Design review: an antibody Fv against a TACK group Holliday junction resolvase

The starting design is an antibody Fv that engages a Holliday junction resolvase from the TACK group with both chains. All structures and binding outcomes here are computed predictions, not measurements.

Target: MGQTPYRRGRGREYYALRILRSEGWMCCRSAASHSPVDIFAGKDGEVLLVQVKGEKGRMGRGELQRFLSWVEAFNARGEIWYFTRKGVRRVDVGGSRRSEGRGDPREGSAVRF

Starting design: VH: EVQLQQSGPELVQPGASVKISCKTSGYDFEILYIHWVKQSHGKSLEWIGGIQVVRGKTSYKQSFKDKATLTVDKSSSTAYMELNSLTSEDSAVYYCATNRLPYWGQGTLVTVSA VL: DILLTQSPAILSVSPGERVSFSCRASQSIRSYLHWFQQRINGSPRLLIEYTTRSVSGIPSRFSGSGSGTDFTLTINSVESEDIADYYCQQDRYYPLTFGSGTKLEIK

A model of the two together, with the target as the first chain:
């Protein structure tokens, strides 16, 4: 059960979707060719953006900065999921933290696909 | 698994500065956000601030903006917090911790003696 | 700043009892509420994240519930090693804030 670490890329994304749905997220895969985001997820007004990596996948500095820019633009949580031989490791790299819920320029209803 | 190793205890005079280190291992340092937390004698936990390693972007609780300076050294996978102009009110245990605070360092006792 | 109010300050129970810790936020923090244990002379340890999500390596007797402003940590059957201080913490809004803690004592 717990060992699904070396699924091929598309399989990893589908496995991640199953996990997120079991956690109550409404989610889908990104189709955007220039997007650093693999999965968009929503739950109770929260947005979670996920990038999926294999065990040897590396987050280059530029790649990480682009991902974080999207996390900020969506006022979202950001996670990187590493599919390893031991299972899936979820690393939180950002969140929807705001000062008092006002004055955050990222807060809003604008969504791009 | 992330491990955070902090520098040892400090005994310092009022008005001095101290720089606490927090060396990380077990993760790619660049993906981390390092938080710093003060625990005063008598139990209270107070967030000081944090630093997003990849961008060097800092966030501070307003009361600590003039007290603490957060930096990182990517080559040694080490985060630092410098506390300046120390007073007896700064005597506490200081922790570093990651992201949503799942992994914490062992703490660094700072004692400011008259 | 978000105030987290923990009550009671001290819980005193017998081994095997079910115990609940209360944490209230001064405004909605959605599910951004996390629970920590701190044993004497130890660092805080994350028990539950995002209100209900289990943390690897934490005994299954620990569970969390709630949303918005009202949150509960529950130990289903208290064991002697659970003697510690328990804190709630929110990260919905800067600055991050902690509750004042509840001390668990075993009779």
């Amino acid at each position: 059960m717990g060992q699904t670490p070396y699924r091929r890329g598309r399989g990893r994304e589908y496995y991640a979707l199953r996990i997120l749905r079991s956690e109550g997220w409404m989610c889908c895969r990104s189709a955007a060719s220039h997007s650093p985001v693999d999965i968009f997820a929503g739950k109770d007004g929260e947005v979670l953006l996920v990038q999926v990596k294999g065990e040897k996948g590396r987050m280059g500095r530029g790649e990480l900065q682009r991902f974080l820019s999207w996390v900020e633009a969506f006022n979202a949580r950001g996670e990187i999921w590493y599919f390893t031989r031991k299972g899936v490791r979820r690393v939180d790299v950002g969140g929807s933290r705001r000062s008092e819920g006002r004055g955050d320029p990222r807060e809003g209803s604008a969504v791009r696909f | 698994e992330v491990q955070l190793q902090q520098s040892g205890p400090e005994l310092v005079q009022p008005g001095a500065s101290v720089k606490i280190s927090c060396k990380t291992s077990g993760y790619d340092f660049e993906i981390l956000y390092i938080h710093w937390v003060k625990q005063s004698h008598g139990k209270s936990l107070e967030w000081i601030g944090g630093i997003q390693v990849v961008r060097g972007k800092t966030s501070y609780k307003q009361s600590f903006k003039d007290k603490a300076t957060l930096t990182v050294d990517k080559s040694s996978s080490t985060a630092y917090m410098e506390l300046n102009s120390l007073t007896s009110e700064d005597s506490a245990v200081y922790y570093c911790a990651t992201n949503r605070l799942p992994y914490w360092g062992q703490g660094t006792l700072v004692t400011v003696s008259a | 700043d978000i105030l987290l109010t923990q009550s009671p300050a001290i819980l005193s129970v017998s081994p095997g009892e079910r115990v609940s810790f209360s944490c209230r936020a001064s405004q909605s923090i959605r599910s951004y509420l996390h629970w920590f244990q701190q044993r004497i002379n130890g660092s805080p340890r994350l028990l539950i994240e995002y209100t209900t999500r289990s943390v690897s390596g934490i005994p299954s007797r620990f569970s969390g519930s709630g949303s918005g402003t009202d949150f509960t940590l529950t130990i289903n059957s208290v064991e002697s090693e659970d003697i510690a201080d328990y804190y709630c913490q929110q990260d919905r809004y800067y600055p991050l804030t902690f509750g004042s803690g509840t001390k668990l004592e075993i009779k």

Numbering is sequential along each chain. Binder residues are marked VH or VL, and unmarked residues belong to the target.

VH Val54 and VH Arg55 lie along the target helix bearing Arg61, Leu64, Leu68 and Glu72, while VH Arg100 pairs with Glu79 and Asp92 on the strands. VL Tyr32 and VL Tyr50 rest against Arg77, and CDR-L3 meets the loop around Arg97.

1. With VL L96W, predicted binding rises above that of the starting design. The leucine rests on target Arg97, whereas the tryptophan packs against Ser96 and hydrogen-bonds to it. The pose shifts, and VL Tyr94 also engages Ser96. An indole, offering both surface and a hydrogen-bond donor, probably suits this polar loop. This candidate becomes the template.

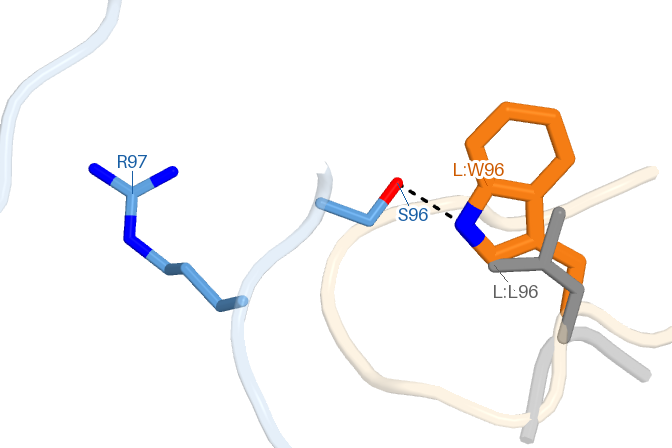
VL L96W beside target Ser96 and Arg97, with the old side chain gray, the new one orange and target residues blue. The close-ups each come from a single predicted structure, whose polar contacts are dashed; the text counts only contacts that most of the models share.

2. The verdict on VL Y93W is a predicted weakening of binding. Either ring lies against target Ser99, and VH Ile31 gains contact with Val91, so the contacts do not explain the loss. The template keeps its tyrosine.

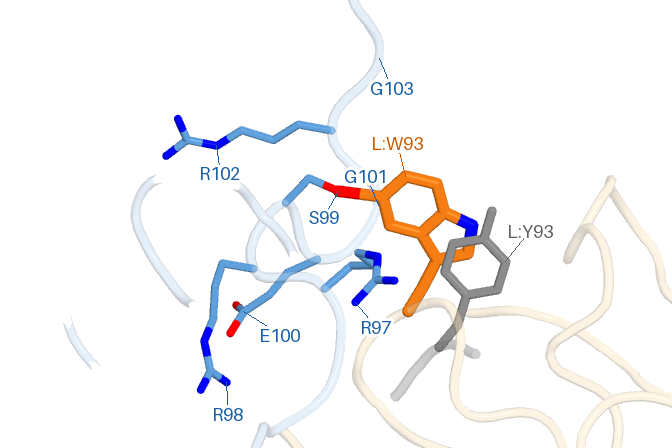
VL Y93W along the target stretch from Arg97 to Gly103.

3. VH E30N gives a binder modelled as about equal to the template. The glutamate's salt bridge to target Arg61 gives way to a glancing contact with Leu64, suggesting that the bridge contributes little. The substitution is not kept.

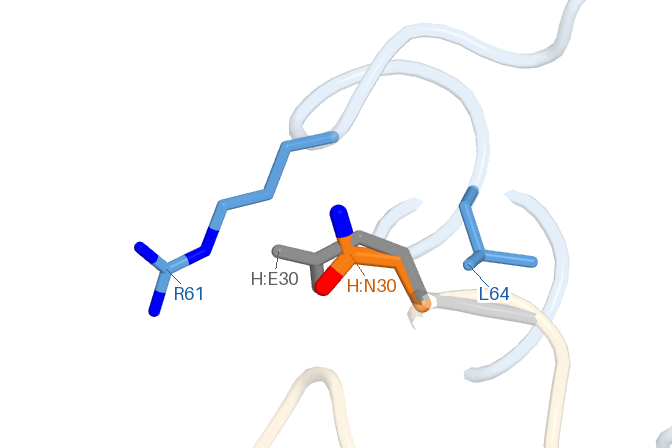
VH E30N with target Arg61 and Leu64.

4. After VL D91Y, predicted binding falls far below the template's. The aspartate only grazes target Ser96, while the tyrosine bonds to it through its backbone. However, the pose shifts, VL Tyr50 loses Arg77 and Asp92, and VL Tyr94 loses its hydrogen bond to Ser96. The ring may be too bulky here, and it is dropped.

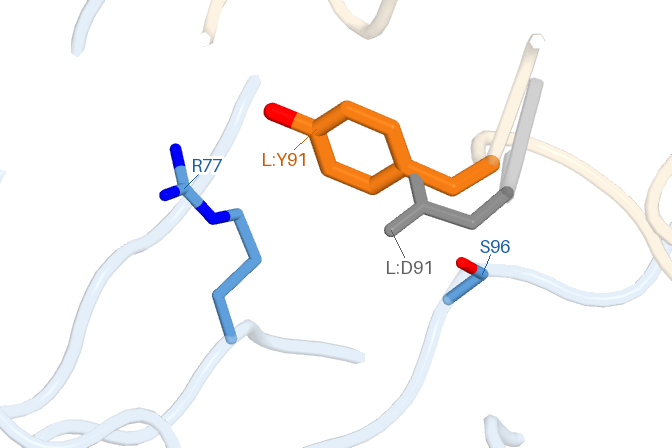
VL D91Y with target Arg77 and Ser96.

5. VL Y50G is computed to destabilize binding. The tyrosine leans on target Arg77 and hydrogen-bonds to Asp92, but glycine makes no lasting contact. The salt bridge from VL Arg53 to Glu23 also disappears. Ring and hydroxyl both plausibly contribute, and the tyrosine stays.

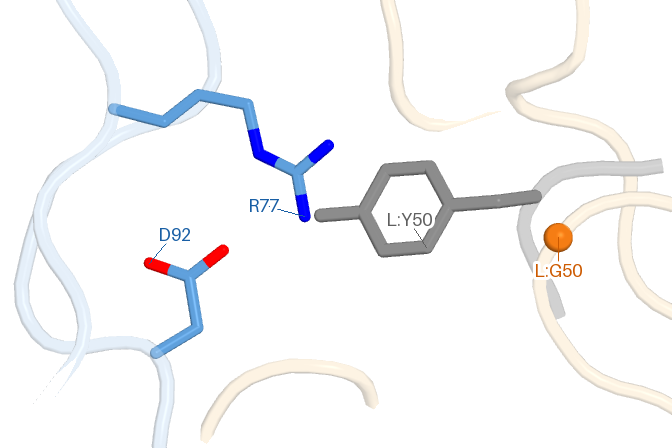
VL Y50G with target Arg77 and Asp92.

6. VH I31L + VL Y50D + VL P95N makes a much poorer predicted binder than the template. VH Leu31 turns light contacts into packing on Met59, Leu64 and Val93. VL Asp50 trades the ring's contacts for a salt bridge to Arg77, and VL Asn95 loses a faint touch on Ser99. The pose moves, breaking hydrogen bonds to the backbone of Asp92 and Ser96. No substitution can be blamed alone, and none is kept.

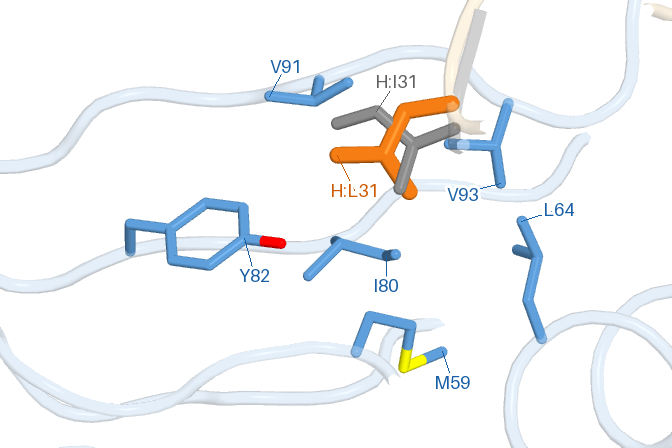
VH I31L among target Met59, Leu64, Tyr82 and Val93.

7. With VH E30D + VL R30S + VL Y32W, modelled binding moves upward. VH Asp30 preserves the Arg61 salt bridge, and VL Ser30 replaces the arginine's salt bridge to Glu46 with a hydrogen bond. VL Trp32, like the tyrosine, bonds to Glu46 and covers Glu46 and Arg77, though the bond to Arg97 goes. The broader ring may fit better, but its share is not isolated. All three enter the template.

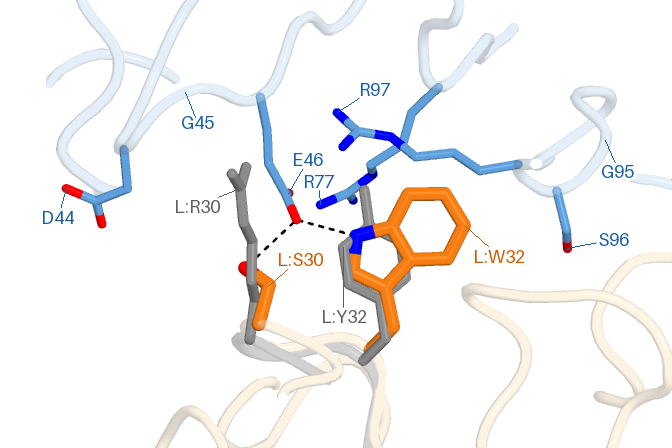
VL Y32W + VL R30S near target Asp44, Glu46, Arg77 and Arg97.

8. The prediction for VH I31V is neutral for binding. Isoleucine contacts target Tyr82, while valine contacts Met59 instead. This hydrophobic patch seems to accept either branched side chain, and the template is unchanged.

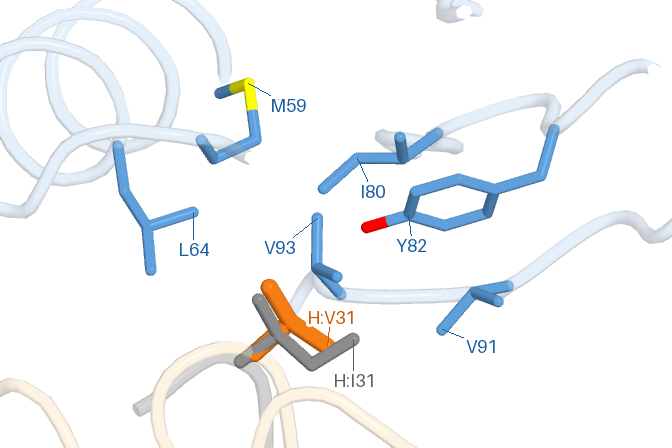
VH I31V amid target Met59, Leu64 and Tyr82.

9. Relative to the template, VH D30E + VL W32N + VL R53D is expected to be a far poorer binder. VH Glu30 still pairs with Arg61, but VL Asn32 merely brushes Glu46 and Arg97, and VL Asp53 gives up the salt bridge to Glu79. Losing the indole's packing is a likely contributor, though the effects are mixed together. The candidate is set aside.

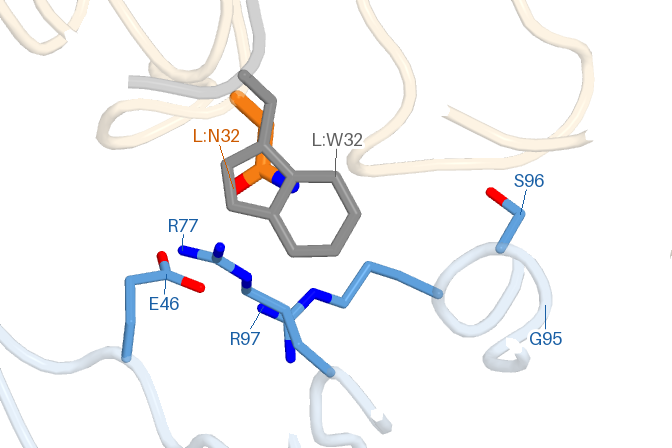
VL W32N with target Glu46, Arg77 and Arg97.

10. VL W32S alone moves predicted binding downward. Serine retains none of the indole's hold on Glu46 and Arg77, the pose shifts, and VL Arg53 parts from Glu79. This points to a need for a large ring, which the template retains.

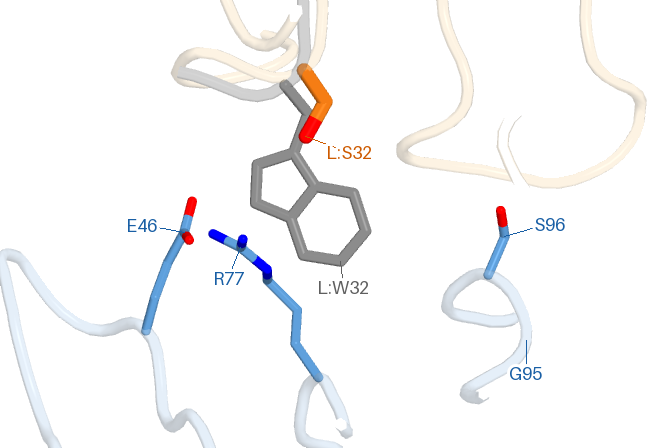
VL W32S with target Glu46, Arg77, Gly95 and Ser96.

11. VL W32S + VL S54L + VL D91S is predicted to be destabilizing for binding. VL Ser32 hydrogen-bonds to Glu46 but lacks the ring's packing. VL position 54 stays out of contact, and VL Ser91 keeps the backbone bond to Ser96. In the shifted pose, VH Arg100 loses its own bond to Ser96. The missing indole could again account for the decline, and the template stands.

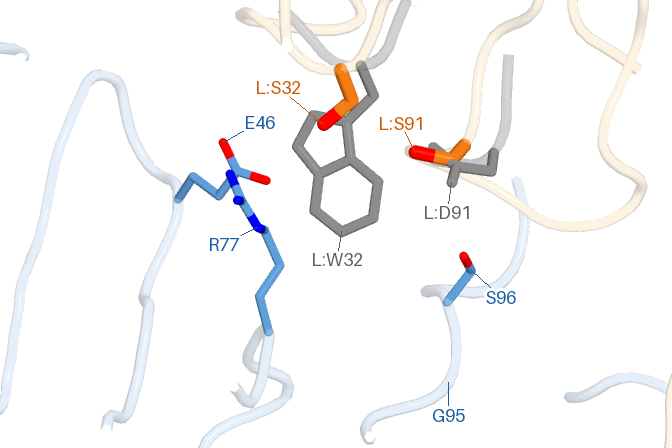
VL W32S + VL D91S near target Glu46, Arg77 and Ser96.

12. VH R100E makes the Fv a poorer binder in the model. The arginine pairs with Asp92 and hydrogen-bonds to Gly94, Gly95 and Ser96. Glutamate instead finds Arg89 and Val91 in an altered pose, which apparently does not repay the lost network. The arginine stays.

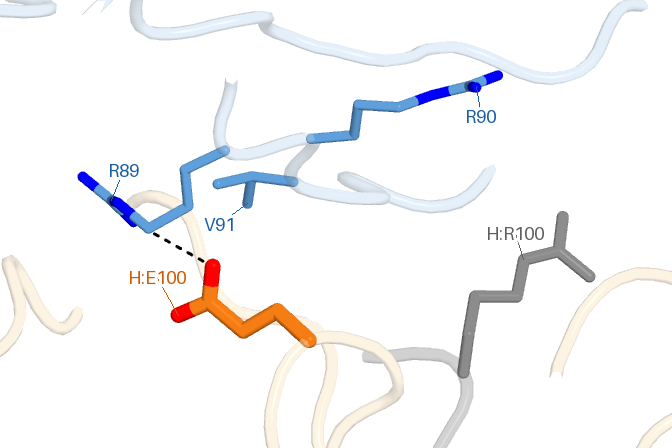
VH R100E with target Arg89, Arg90 and Val91, the old binder laid onto the new pose.

13. After VH P102D + VL R53V + VL D91S, computed binding rises above the template's. VH position 102 has no stable contact before or after. VL Val53 gives up the Glu79 salt bridge but removes a positive charge near Arg77 and Arg90, possibly easing repulsion. VL Ser91 adds a backbone bond to Arg77. As the pose shifts, VH Tyr33 and VH Gln52 reach Val93 and VH Arg55 bonds to Gln65, while VH Arg100 leaves Asp92 for Glu79. Credit belongs to the set, and this candidate becomes the template.

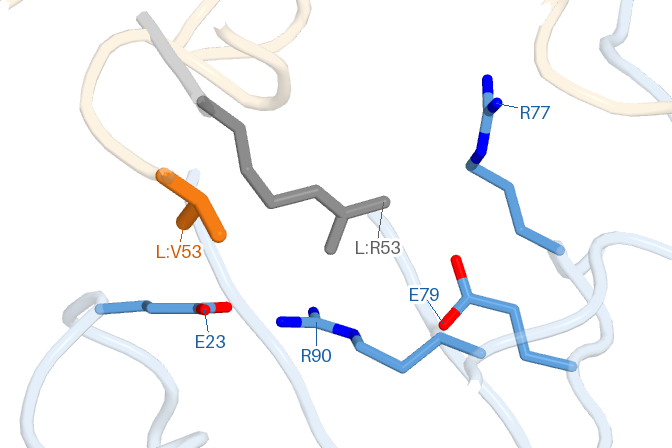
VL R53V with target Glu23, Arg77, Glu79 and Arg90.

14. For VH Y27W + VH T58S + VH R100E, the modelled verdict is neutral. VH Trp27 loses the tyrosine's hydrogen bond to Arg89 but spreads over Tyr82, Arg89 and Val91. VH Ser58 drops a faint contact with Arg106, and VH Glu100 exchanges the Glu79 salt bridge for a bond to the Asp92 backbone. Added packing may offset the charge reversal, or the arginine may matter less in this pose. Nothing is carried forward.

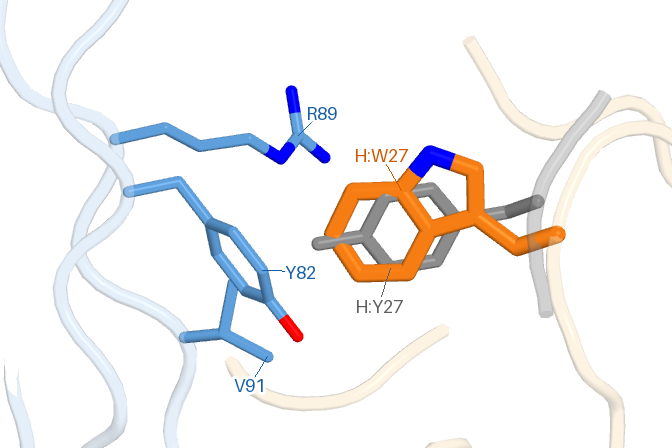
VH Y27W with target Tyr82, Arg89 and Val91.

15. VL S91F yields a weaker predicted binder than the template. Its backbone bonds to Arg77 and Ser96 persist, but VL Trp32 loses its hydrogen bond to Glu46, and the VH framework loses packing on Arg106. Like tyrosine earlier, the ring seems to disturb other contacts. Serine is retained.

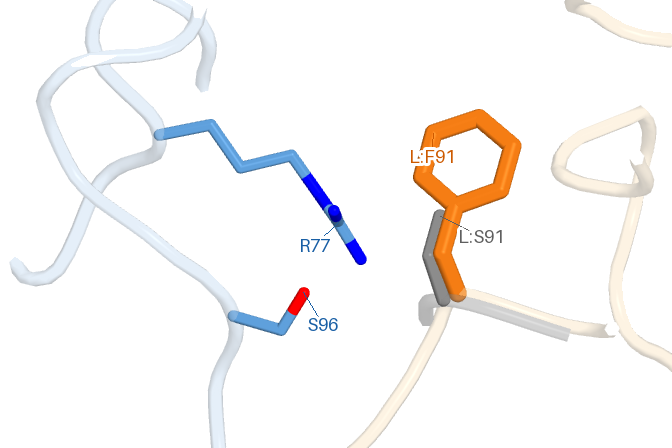
VL S91F with target Arg77 and Ser96.

16. With VL S30A + VL S91L + VL Y94L, predicted binding drops sharply. VL Ala30 loses the hydrogen bond to Asp44, and VL Leu91 the one to Arg77. VL Leu94 still lies on the target loop but lacks the tyrosine's bond to Ser96 and contact with Gly95. The pose shifts, loosening VH Arg55 from the helix. Lost polar contacts and bulk at VL position 91 may both contribute. The template is unchanged.

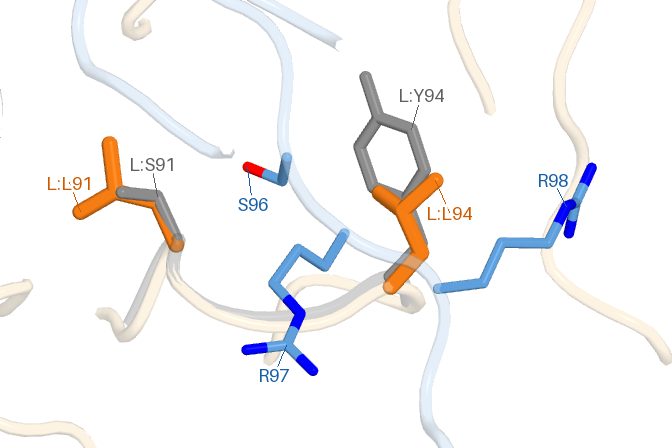
VL Y94L + VL S91L with target Ser96, Arg97 and Arg98, the old binder laid onto the new pose.

Candidate 13 is the best overall, with a confidently modelled interface and far better predicted binding than the start. It carries VH E30D + P102D and VL R30S + Y32W + R53V + D91S + L96W.

Final design: VH: EVQLQQSGPELVQPGASVKISCKTSGYDFDILYIHWVKQSHGKSLEWIGGIQVVRGKTSYKQSFKDKATLTVDKSSSTAYMELNSLTSEDSAVYYCATNRLDYWGQGTLVTVSA VL: DILLTQSPAILSVSPGERVSFSCRASQSISSWLHWFQQRINGSPRLLIEYTTVSVSGIPSRFSGSGSGTDFTLTINSVESEDIADYYCQQSRYYPWTFGSGTKLEIK

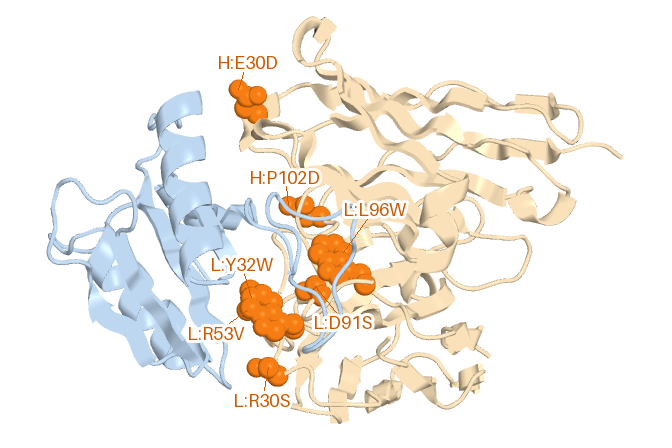
The final complex, with the target pale blue, the binder pale orange and side chains that differ from the start as orange spheres.

The predictions favor aromatic VL side chains that can also hydrogen-bond. VL Trp96 against target Ser96 is the one gain traced to a single substitution. VL Trp32 covers Trp25, Glu46 and Arg77, VL Tyr50 ends up against Glu23 and Trp25, and VL Tyr93 and VL Tyr94 line the loop from Gly95 to Ser99. A small polar residue suits VL position 91, while the support for valine at VL position 53 comes only from a combination.

On the other chain, VH Val54 and VH Arg55 hold the helix, though neither is varied. VH positions 30 and 31 tolerate conservative changes, and arginine is the safer choice at VH position 100, near Glu79 and Asp92. The predictions argue against small residues at VL position 32, removing the ring at VL position 50, bulk at VL position 91 and tryptophan at VL position 93.